Self-study: an antibody Fv against an XRE family transcriptional regulator

The target is an XRE family transcriptional regulator from the Terrabacteria group, and the sequence below may be one domain of it. Proteins of this family typically bind DNA through a helix-turn-helix fold. The binder is an antibody Fv, a heavy and a light variable domain.

Target sequence: MNKQEFQEKYGMELKIARVRKKLTQEQLAEKIDSSSVYIGYVERGLQCPTIYQFLKIANALNINIKDFFKDFLD

Starting antibody, heavy and light: VH: EVQLVQSGAEVKKPGESLKISCKGSGYTFIYDEVGWVRQMPGKGLEWMGVINPDNSDTRYSPSFQGQVTISADKSISTAYLQWSSLKASDTAMYYCAREGVGEEDGVYRTGMDVWGKGTTVTVSS VL: QSVLTQPPSASGTPGQRVTISCSGSSSNSITRGVYWYQQLPGTAPKLFIYRNNERASGVPDRFSGSKSGTSASLAISGLRSEDEADYYCAALDSSLDAKVFGTGTKVTVL

The predicted pose of the binder on its target:
Amino acid sequence: MNKQEFQEKYGMELKIARVRKKLTQEQLAEKIDSSSVYIGYVERGLQCPTIYQFLKIANALNINIKDFFKDFLD
Amino acid sequence: EVQLVQSGAEVKKPGESLKISCKGSGYTFIYDEVGWVRQMPGKGLEWMGVINPDNSDTRYSPSFQGQVTISADKSISTAYLQWSSLKASDTAMYYCAREGVGEEDGVYRTGMDVWGKGTTVTVSS
Amino acid sequence: QSVLTQPPSASGTPGQRVTISCSGSSSNSITRGVYWYQQLPGTAPKLFIYRNNERASGVPDRFSGSKSGTSASLAISGLRSEDEADYYCAALDSSLDAKVFGTGTKVTVL
């Protein structure tokens, strides 16, 4: 999986996780001290979050890291 | 079921204003963006822009920036496309579509997965 | 601004395989996921393929998508009369953060 494929898949999984938690992009951005523009870019596969940014997102969405990444390296 | 219901056909004269609507049902409207697509008679599809109905953030195609206004009223699950002054060249079919995530049946739909039936706009003198 | 170029038409007899190309003018045009839409005459478009090769719900497995570099293609194996429609690719232009549709291909079943 190259970087672009990773970003696209990550963005899709993030959008699913956010919608399942009943959060808008603005509400998620507020929880991680970020912007809805940034969340939009990540979800569209235009940016790759740092590990730190991912951990903030995972805490905000209560993501199980194993489940979230189960199909990324296979 | 997830639906986008568009307002009826419009016949207008150049210089008149117009606002057409797209009402979402069967899903939580504020979680997904709504896009607008123009199709001129006998021509292809043109992406006009998209709105996040929760906060009304919009993005426009460069070709449509300043030419139309996309808006939403989340209290009634409705997106709008409007012109302040119509031109004959605005004669077209206008579709709305959801930029959605369709995961209920295990299928991902991260594109324009649900479309309205379209609104025909005719502008003639 | 990116242009996604498709052949204006493609045709085949029932049972044949038809392939529709979608070419970007730059590395920005289809480096993200490519989507395909079918538009039957007089109807709204319908999502057929998302993210290069994933079929949308209810789309027959005779439809398949692929991407290589700045080019993508939609293949219809076992062509049927009901496949006669216009087909559009679409992708995100990453530099403009704007979606772009391809020029469209009319598929005719002979």
């Amino acid at each position: 999986m190259n970087k672009q494929e990773f970003q696209e898949k990550y963005g899709m999984e993030l959008k699913i996780a956010r919608v399942r938690k009943k959060l808008t992009q603005e509400q998620l951005a507020e929880k991680i001290d970020s912007s809805s523009v940034y969340i939009g870019y990540v979800e569209r596969g235009l940016q790759c979050p740092t590990i730190y940014q991912f951990l903030k997102i995972a805490n905000a969405l209560n993501i199980n890291i194993k489940d979230f990444f189960k199909d990324f390296l296979d | 079921e997830v639906q986008l219901v568009q307002s009826g056909a419009e016949v207008k004269k150049p210089g008149e204003s117009l606002k057409i609507s797209c009402k979402g049902s069967g899903y939580t409207f504020i979680y997904d963006e709504v896009g607008w697509v123009r199709q001129m008679p006998g021509k292809g599809l043109e992406w006009m822009g998209v709105i996040n109905p929760d906060n009304s953030d919009t993005r426009y195609s460069p070709s449509f920036q300043g030419q139309v206004t996309i808006s939403a009223d989340k209290s009634i699950s409705t997106a709008y496309l409007q012109w302040s002054s119509l031109k004959a060249s605005d004669t077209a079919m206008y579709y709305c579509a959801r930029e959605g995530v369709g995961e209920e049946d295990g299928v991902y739909r991260t594109g324009m997965d649900v479309w309205g039936k379209g609104t025909t706009v005719t502008v003639s003198s | 601004q990116s242009v996604l170029t498709q052949p204006p038409s493609a045709s085949g007899t029932p049972g044949q395989r038809v392939t529709i190309s979608c070419s970007g003018s730059s590395s920005n045009s289809i480096t993200r996921g490519v989507y395909w839409y079918q538009q039957l005459p007089g109807t709204a478009p319908k999502l057929f393929i998302y993210r290069n090769n994933e079929r949308a719900s209810g789309v027959p497995d005779r439809f398949s998508g692929s991407k290589s570099g700045t080019s993508a293609s939609l293949a219809i194996s076992g062509l049927r009369s009901e496949d006669e429609a216009d087909y559009y690719c679409a992708a995100l232009d990453s530099s403009l953060d704007a979606k772009v549709f391809g020029t469209g291909t009319k598929v005719t079943v002979l």

Residues are numbered sequentially along each chain as shown. The site is mostly helical: target Q4, E5, E8, K9, M12, E13, K15, I16, V19 and R20 lie in helices, as do Q25, E26, S36, V37, G40, Y41 and R44, while N2, K22, T24, G45 and L46 lie in loops. It therefore mixes greasy patches with many charges of both signs. Every structure and outcome here is computed; nobody has tested any of these effects at the bench. Each round applies its changes to the parent sequence, meaning the best design so far.

Round 1. Is heavy Y31F plus heavy E103V something I'd regret ordering, binding-wise? In CDR-H1, Y31's side chain hydrogen-bonds to the backbone of target K22 and packs against K22, L23 and T24. In CDR-H3, E103 forms a salt bridge with target R20.

Prediction: Not really; binding is about unchanged, and the parent sequence stays. The model gives no dependable contacts for F31 or V103. Phenylalanine keeps the aromatic ring, which may be why losing the hydroxyl costs little here.

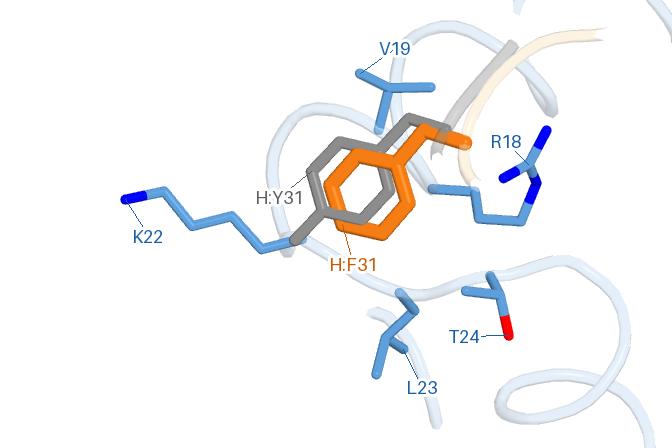
Heavy Y31F near target R18, V19, K22, L23 and T24, with the old side chain gray, the new one orange and the target's residues blue. These views use one predicted model apiece and draw its polar contacts as dashes; the text follows the consensus of the predictions, so the two can differ.

Round 2. Classify the heavy Y31E plus heavy E103Q variant as affinity-enhancing, affinity-reducing or neutral toward the target. The old residues are the same two: Y31 against target K22, L23 and T24, and E103 paired with target R20.

Prediction: Affinity-reducing; the parent sequence stays. No new contacts can be read reliably. Glutamate, unlike phenylalanine, gives up the ring at position 31, a plausible cost, though the E103Q change came with it.

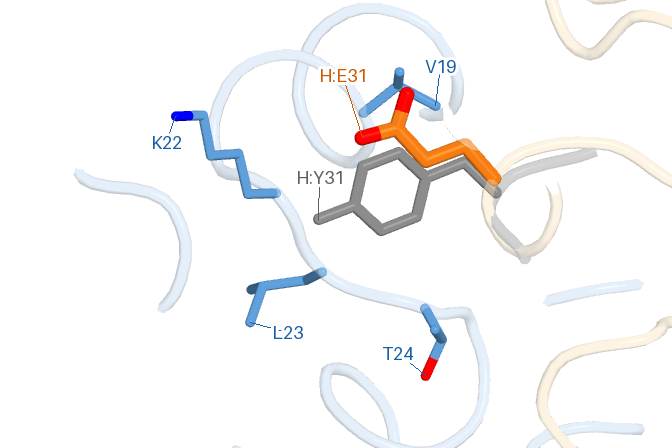
Heavy Y31E laid onto the earlier design's pose, near target V19, K22, L23 and T24.

Round 3. Does heavy Y31N plus heavy R59E weaken or strengthen binding to the target? Y31 has the contacts already described. R59, in CDR-H2, packs against target R44 even though both carry positive charge.

Prediction: Weakens; the parent sequence stays. Glutamate at 59 should suit R44 on charge alone, yet the pair loses. Asparagine's missing ring at 31 may contribute, but the new contacts are not resolved and the two changes cannot be separated.

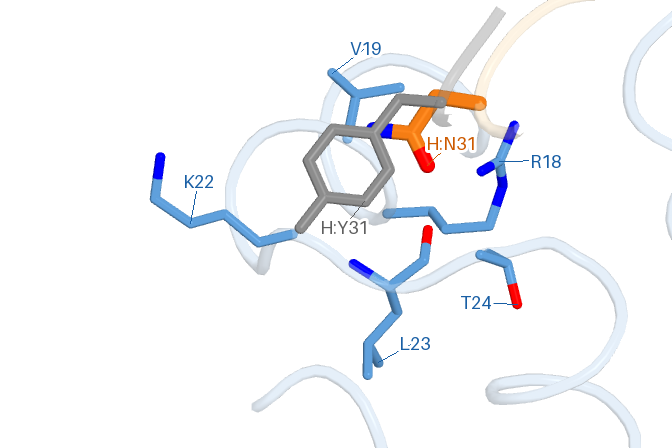
Heavy Y31N near target R18, V19, K22, L23 and T24.

Round 4. Can you please tell me, is the heavy G100L plus light R32Y variant better, worse or the same as the parent sequence for binding the target? G100, in CDR-H3, only grazes target K15. Light R32, in CDR-L1, packs against target Q4.

Prediction: Worse; the parent sequence stays. The model shows no trustworthy contacts for either new residue, so the contacts don't explain the loss. Leucine's added bulk in place of glycine is one possibility.

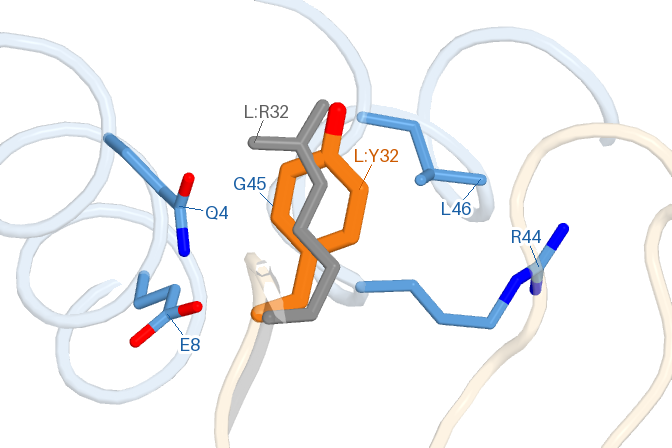
Light R32Y laid onto the earlier design's pose, near target Q4, E8, R44, G45 and L46.

Round 5. State whether heavy D32W plus heavy N55R is favourable or unfavourable for binding. D32, in CDR-H1, lightly touches target K15. N55, in CDR-H2, hydrogen-bonds to target E26.

Prediction: Unfavourable; the parent sequence stays. The new side chains have no reliable placement. Tryptophan removes a negative charge near basic K15, which may hurt, while arginine's opposite charge to E26 evidently does not rescue the pair.

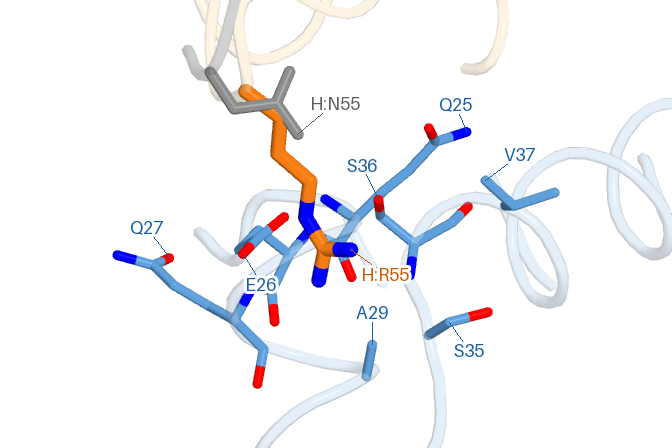
Heavy N55R laid onto the earlier design's pose, near target Q25, E26, Q27, A29, S35, S36 and V37.

Round 6. Is heavy D54L plus heavy V101S something I'd regret ordering, binding-wise? D54, in CDR-H2, hydrogen-bonds to target T24 and packs on it. V101, in CDR-H3, packs against target K15 and I16.

Prediction: Probably; binding gets worse, and the parent sequence stays. New contacts are unresolved. The likely reason is mismatched polarity: a greasy leucine replaces a hydrogen-bonding residue, and a polar serine replaces one that packs on isoleucine.

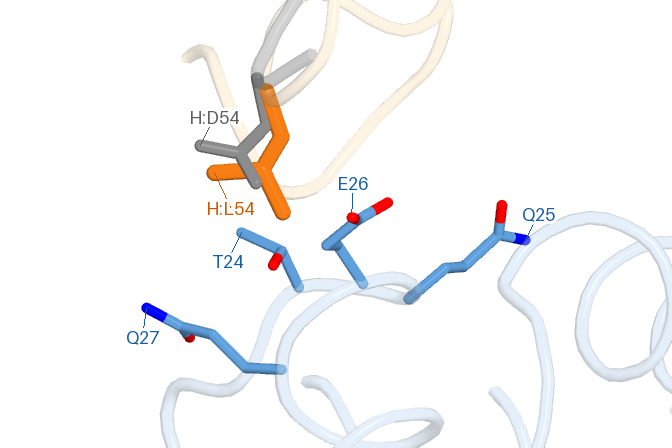
Heavy D54L laid onto the earlier design's pose, near target T24, Q25, E26 and Q27.

Round 7. Classify the heavy I30T plus heavy R59Y variant as affinity-enhancing, affinity-reducing or neutral toward the target. I30, in CDR-H1, packs against target T24. R59 is the CDR-H2 arginine beside target R44.

Prediction: Affinity-enhancing; both changes enter the parent sequence. T30 now just brushes T24, while Y59 packs on target Y41 and L46. Heavy E33 gains a salt bridge with R44 as light D97 loses its own, and heavy T110 newly packs on K15. The aromatic surface at 59 probably helps; removing arginine's charge cannot be enough by itself, since R59E did that in a losing pair.

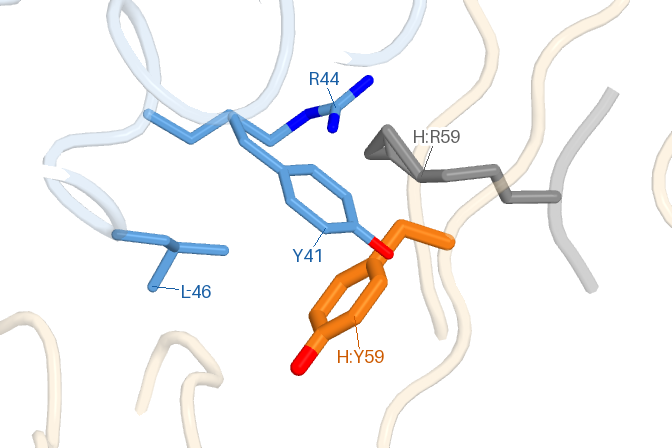
Heavy R59Y near target Y41, R44 and L46.

Round 8. Does heavy Y31K plus heavy V50L weaken or strengthen binding to the target? In this parent sequence Y31 also makes a backbone hydrogen bond to target R18, beside its K22, L23 and T24 contacts. V50, in CDR-H2, packs against target R44.

Prediction: Weakens, by a large margin; the parent sequence stays. Neither new residue is placed with confidence. Lysine, like glutamate and asparagine before it, lacks the ring, and it also adds positive charge near K22.

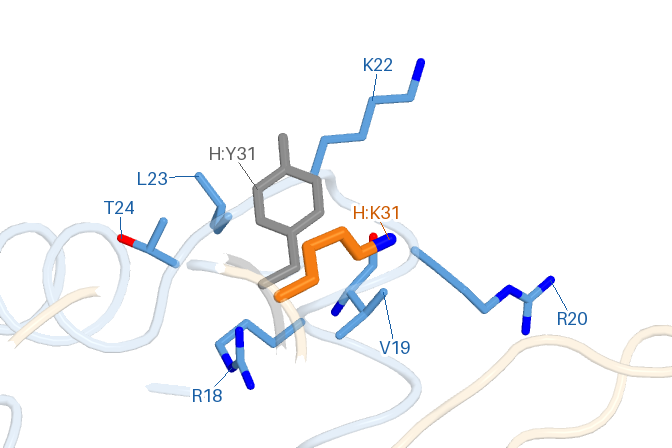
Heavy Y31K laid onto the earlier design's pose, near target R18, V19, R20, K22, L23 and T24.

Round 9. Can you please tell me, is the heavy E33Y plus heavy Y59V variant better, worse or the same as the parent sequence for binding the target? E33, in CDR-H1, hydrogen-bonds to target Q25 and forms a salt bridge with R44. Y59 packs on target Y41 and L46.

Prediction: Far worse; the parent sequence stays. The replacements' contacts are unclear. Tyrosine cannot supply the negative charge that pairs with R44, and valine drops the ring at 59, so either change could be to blame.

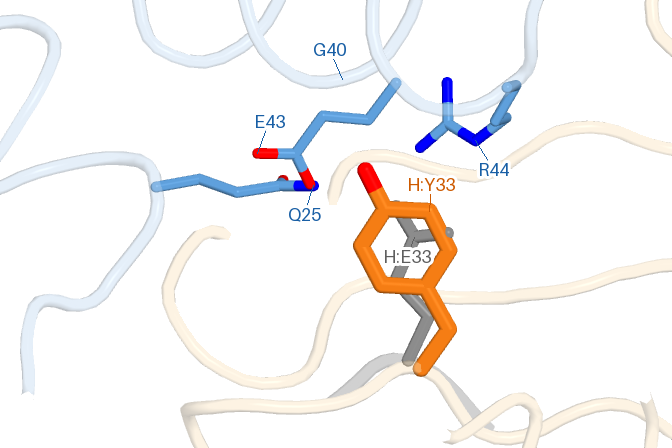
Heavy E33Y laid onto the earlier design's pose, near target Q25, G40, E43 and R44.

Round 10. State whether light D93E is favourable or unfavourable for binding. D93 sits in CDR-L3 and has no steady contact with the target.

Prediction: Favourable; E93 enters the parent sequence. It has no steady target contact either, and the charge is the same, so the contacts leave this gain unexplained.

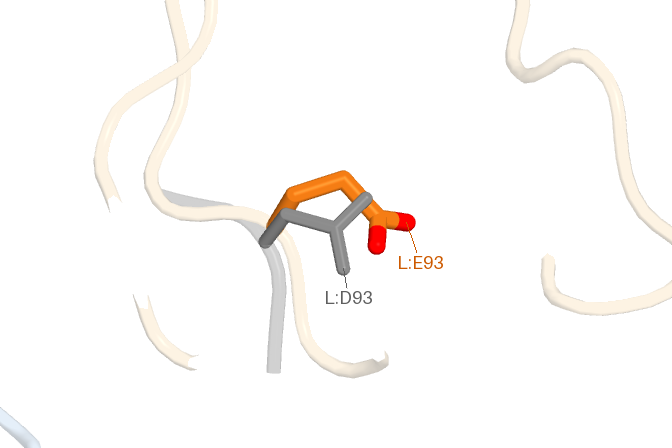
Light D93E, with no target residue close enough to be drawn.

Round 11. Is light R32G plus light G33F something I'd regret ordering, binding-wise? Both sit in CDR-L1. R32 now packs on target Q4 and E8, and its side chain hydrogen-bonds to the backbone of G45. G33 makes a backbone hydrogen bond to E8.

Prediction: No, it improves binding; both changes join the parent sequence. G32 merely skims Q4, E5 and E8, but F33 packs on E5, E8 and K9 and keeps the backbone bond to E8. Light T31 gains a backbone hydrogen bond to N2, and light N52 one to E5. Some heavy-chain contacts go, including E33's bond to Q25. The large new ring surface probably outweighs the lost arginine.

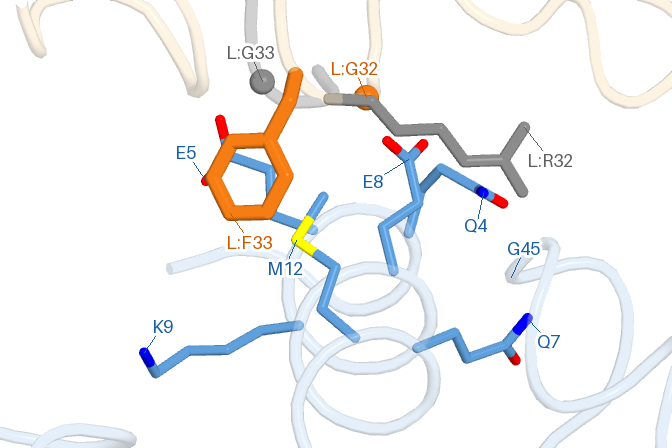
Light R32G plus G33F near target Q4, E5, Q7, E8, K9, M12 and G45.

Round 12. Classify the heavy Y108L plus light D97N variant as affinity-enhancing, affinity-reducing or neutral toward the target. Y108, in CDR-H3, packs on target I16 and R20 and hydrogen-bonds to R20. D97, in CDR-L3, packs on target L46.

Prediction: Affinity-enhancing; both changes enter the parent sequence. L108 packs on M12, a sensible greasy match, and N97 still packs on L46. Elsewhere, heavy E103 regains its salt bridge with R20, heavy N55 bonds to Q25, and Y31 trades its bonds to R18 and K22 for a backbone one to K15. Which change matters more is unknown.

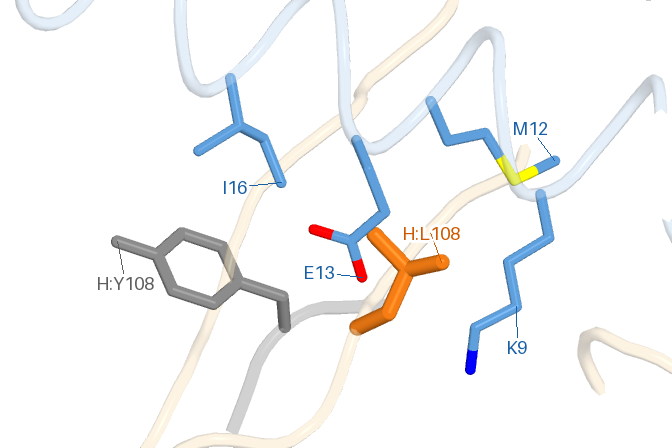
Heavy Y108L, with the old binder laid onto the new pose, near target K9, M12, E13 and I16.

Round 13. Does heavy E33A plus light G32L weaken or strengthen binding to the target? E33 holds its salt bridge with target R44. G32 only brushes Q4, E5 and E8.

Prediction: Weakens, by a large margin; the parent sequence stays. No dependable new contacts appear. Alanine cannot pair with R44's charge, the likeliest cost, though leucine at 32 may add to it.

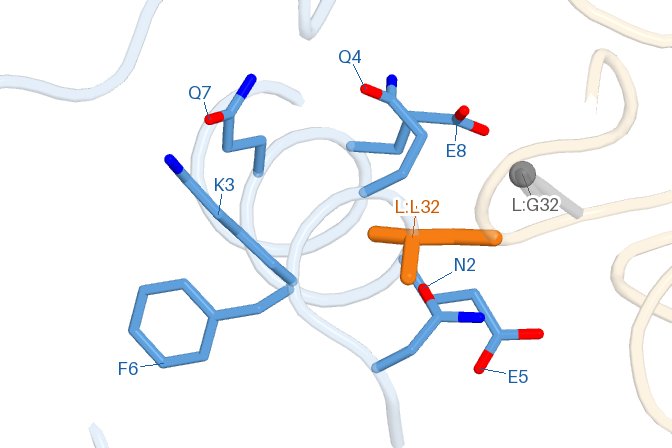
Light G32L laid onto the earlier design's pose, near target N2, K3, Q4, E5, F6, Q7 and E8.

Round 14. Can you please tell me, is the heavy G106Q plus light S94D variant better, worse or the same as the parent sequence for binding the target? G106, in CDR-H3, has no steady target contact. S94, in CDR-L3, barely reaches target Q4.

Prediction: Far worse; the parent sequence stays. Q106 does gain a hydrogen bond to R20, but heavy E103 loses its salt bridge there and V101 stops packing on M12. D94 touches Q4 as lightly as before. A new bond can thus come at the expense of others, although these contacts may not explain so large a drop.

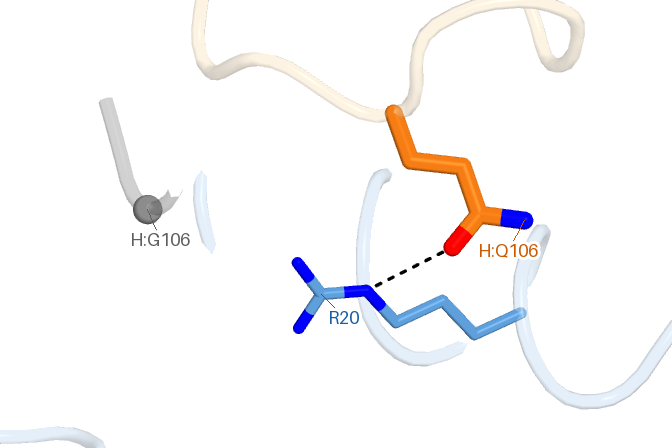
Heavy G106Q, with the old binder laid onto the new pose, near target R20.

Round 15. State whether heavy E33L plus heavy D57H is favourable or unfavourable for binding. E33 pairs with target R44. D57, in CDR-H2, lightly touches Q25, S36, V37 and R44.

Prediction: Strongly unfavourable; the parent sequence stays. The modelled pose shifts, neither new residue keeps a steady contact, and the bonds from Y31 to K15 and N55 to Q25 disappear. Losing the negative charge opposite R44 is again the likely reason.

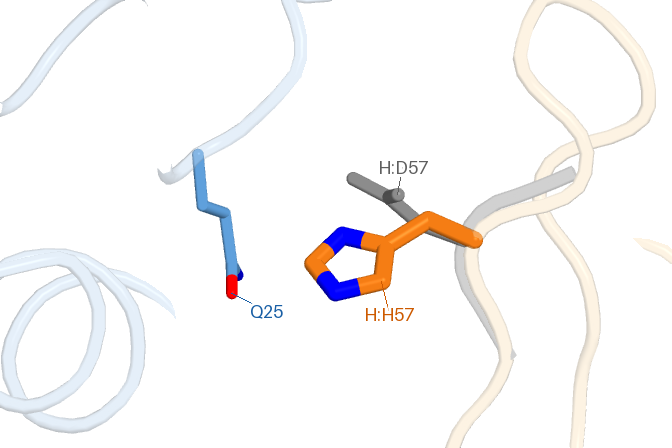
Heavy D57H, with the old binder laid onto the new pose, near target Q25.

Round 16. Is heavy Y31F plus light N97R something I'd regret ordering, binding-wise? Y31 now makes a backbone hydrogen bond to target K15 and packs on V19. N97 packs on L46.

Prediction: Probably; binding gets worse, and the parent sequence stays. F31 keeps both contacts and adds K22, L23 and T24, while R97 still packs on L46. N55's bond moves from Q25 to S36, and heavy D54 ends up near like-charged E26. The contacts give no clear reason for the loss.

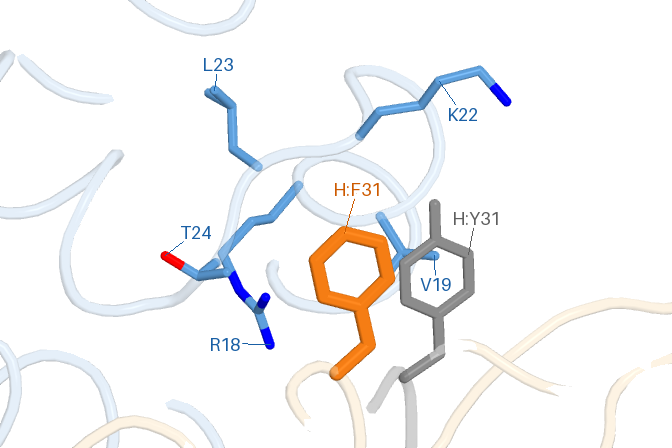
Heavy Y31F near target R18, V19, K22, L23 and T24.

Round 17. Classify the heavy D32E plus heavy G102R variant as affinity-enhancing, affinity-reducing or neutral toward the target. D32 now forms a salt bridge with target K15. G102, in CDR-H3, barely meets I16.

Prediction: Affinity-enhancing; both changes enter the parent sequence. E32 keeps the salt bridge, as its unchanged charge would suggest, and R102 still only grazes I16. Light R51 no longer sits near like-charged K9. Little else differs, so the gain is not clearly explained.

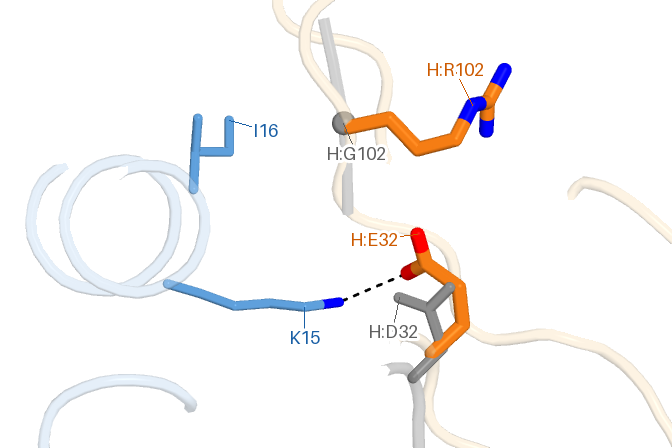
Heavy D32E plus G102R near target K15 and I16.

This last parent sequence is the best design overall, predicted to bind far better than the start. It carries heavy I30T, D32E, R59Y, G102R and Y108L, and light R32G, G33F, D93E and D97N.

Final antibody, heavy and light: VH: EVQLVQSGAEVKKPGESLKISCKGSGYTFTYEEVGWVRQMPGKGLEWMGVINPDNSDTYYSPSFQGQVTISADKSISTAYLQWSSLKASDTAMYYCAREGVREEDGVLRTGMDVWGKGTTVTVSS VL: QSVLTQPPSASGTPGQRVTISCSGSSSNSITGFVYWYQQLPGTAPKLFIYRNNERASGVPDRFSGSKSGTSASLAISGLRSEDEADYYCAALESSLNAKVFGTGTKVTVL

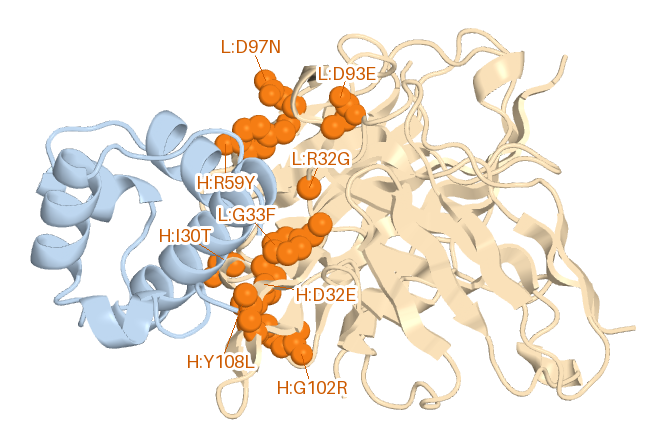
The whole final complex, with the target pale blue, the binder pale orange and the side chains that differ from the start as orange spheres.

What does this target want from a binder? The predictions favor acids facing its basic residues. Heavy E33 opposite R44 is the most consistent case: tyrosine, alanine and leucine there all belong to far worse variants, though always beside a second change. Heavy 32 seems to want an acid for K15, and heavy E103 pairs with R20, although valine there came out about even in one pair.

They also favor ring or greasy surface in particular places: tyrosine at heavy 59 against Y41 and R44, phenylalanine at light 33 against E5, E8 and K9, and valine at heavy 101 with leucine at heavy 108 around M12. At heavy 31, keep tyrosine; phenylalanine gave one even and one worse result, and glutamate, asparagine and lysine all sat in losing pairs. Light 97 does well as asparagine, packing on L46.

What to avoid, on the same evidence, is stripping the acid from heavy 33, putting charge or a small polar group at heavy 31, and filling the glycines at heavy 100 and 106. Most of these lessons come from paired changes, so single changes would be the natural next check.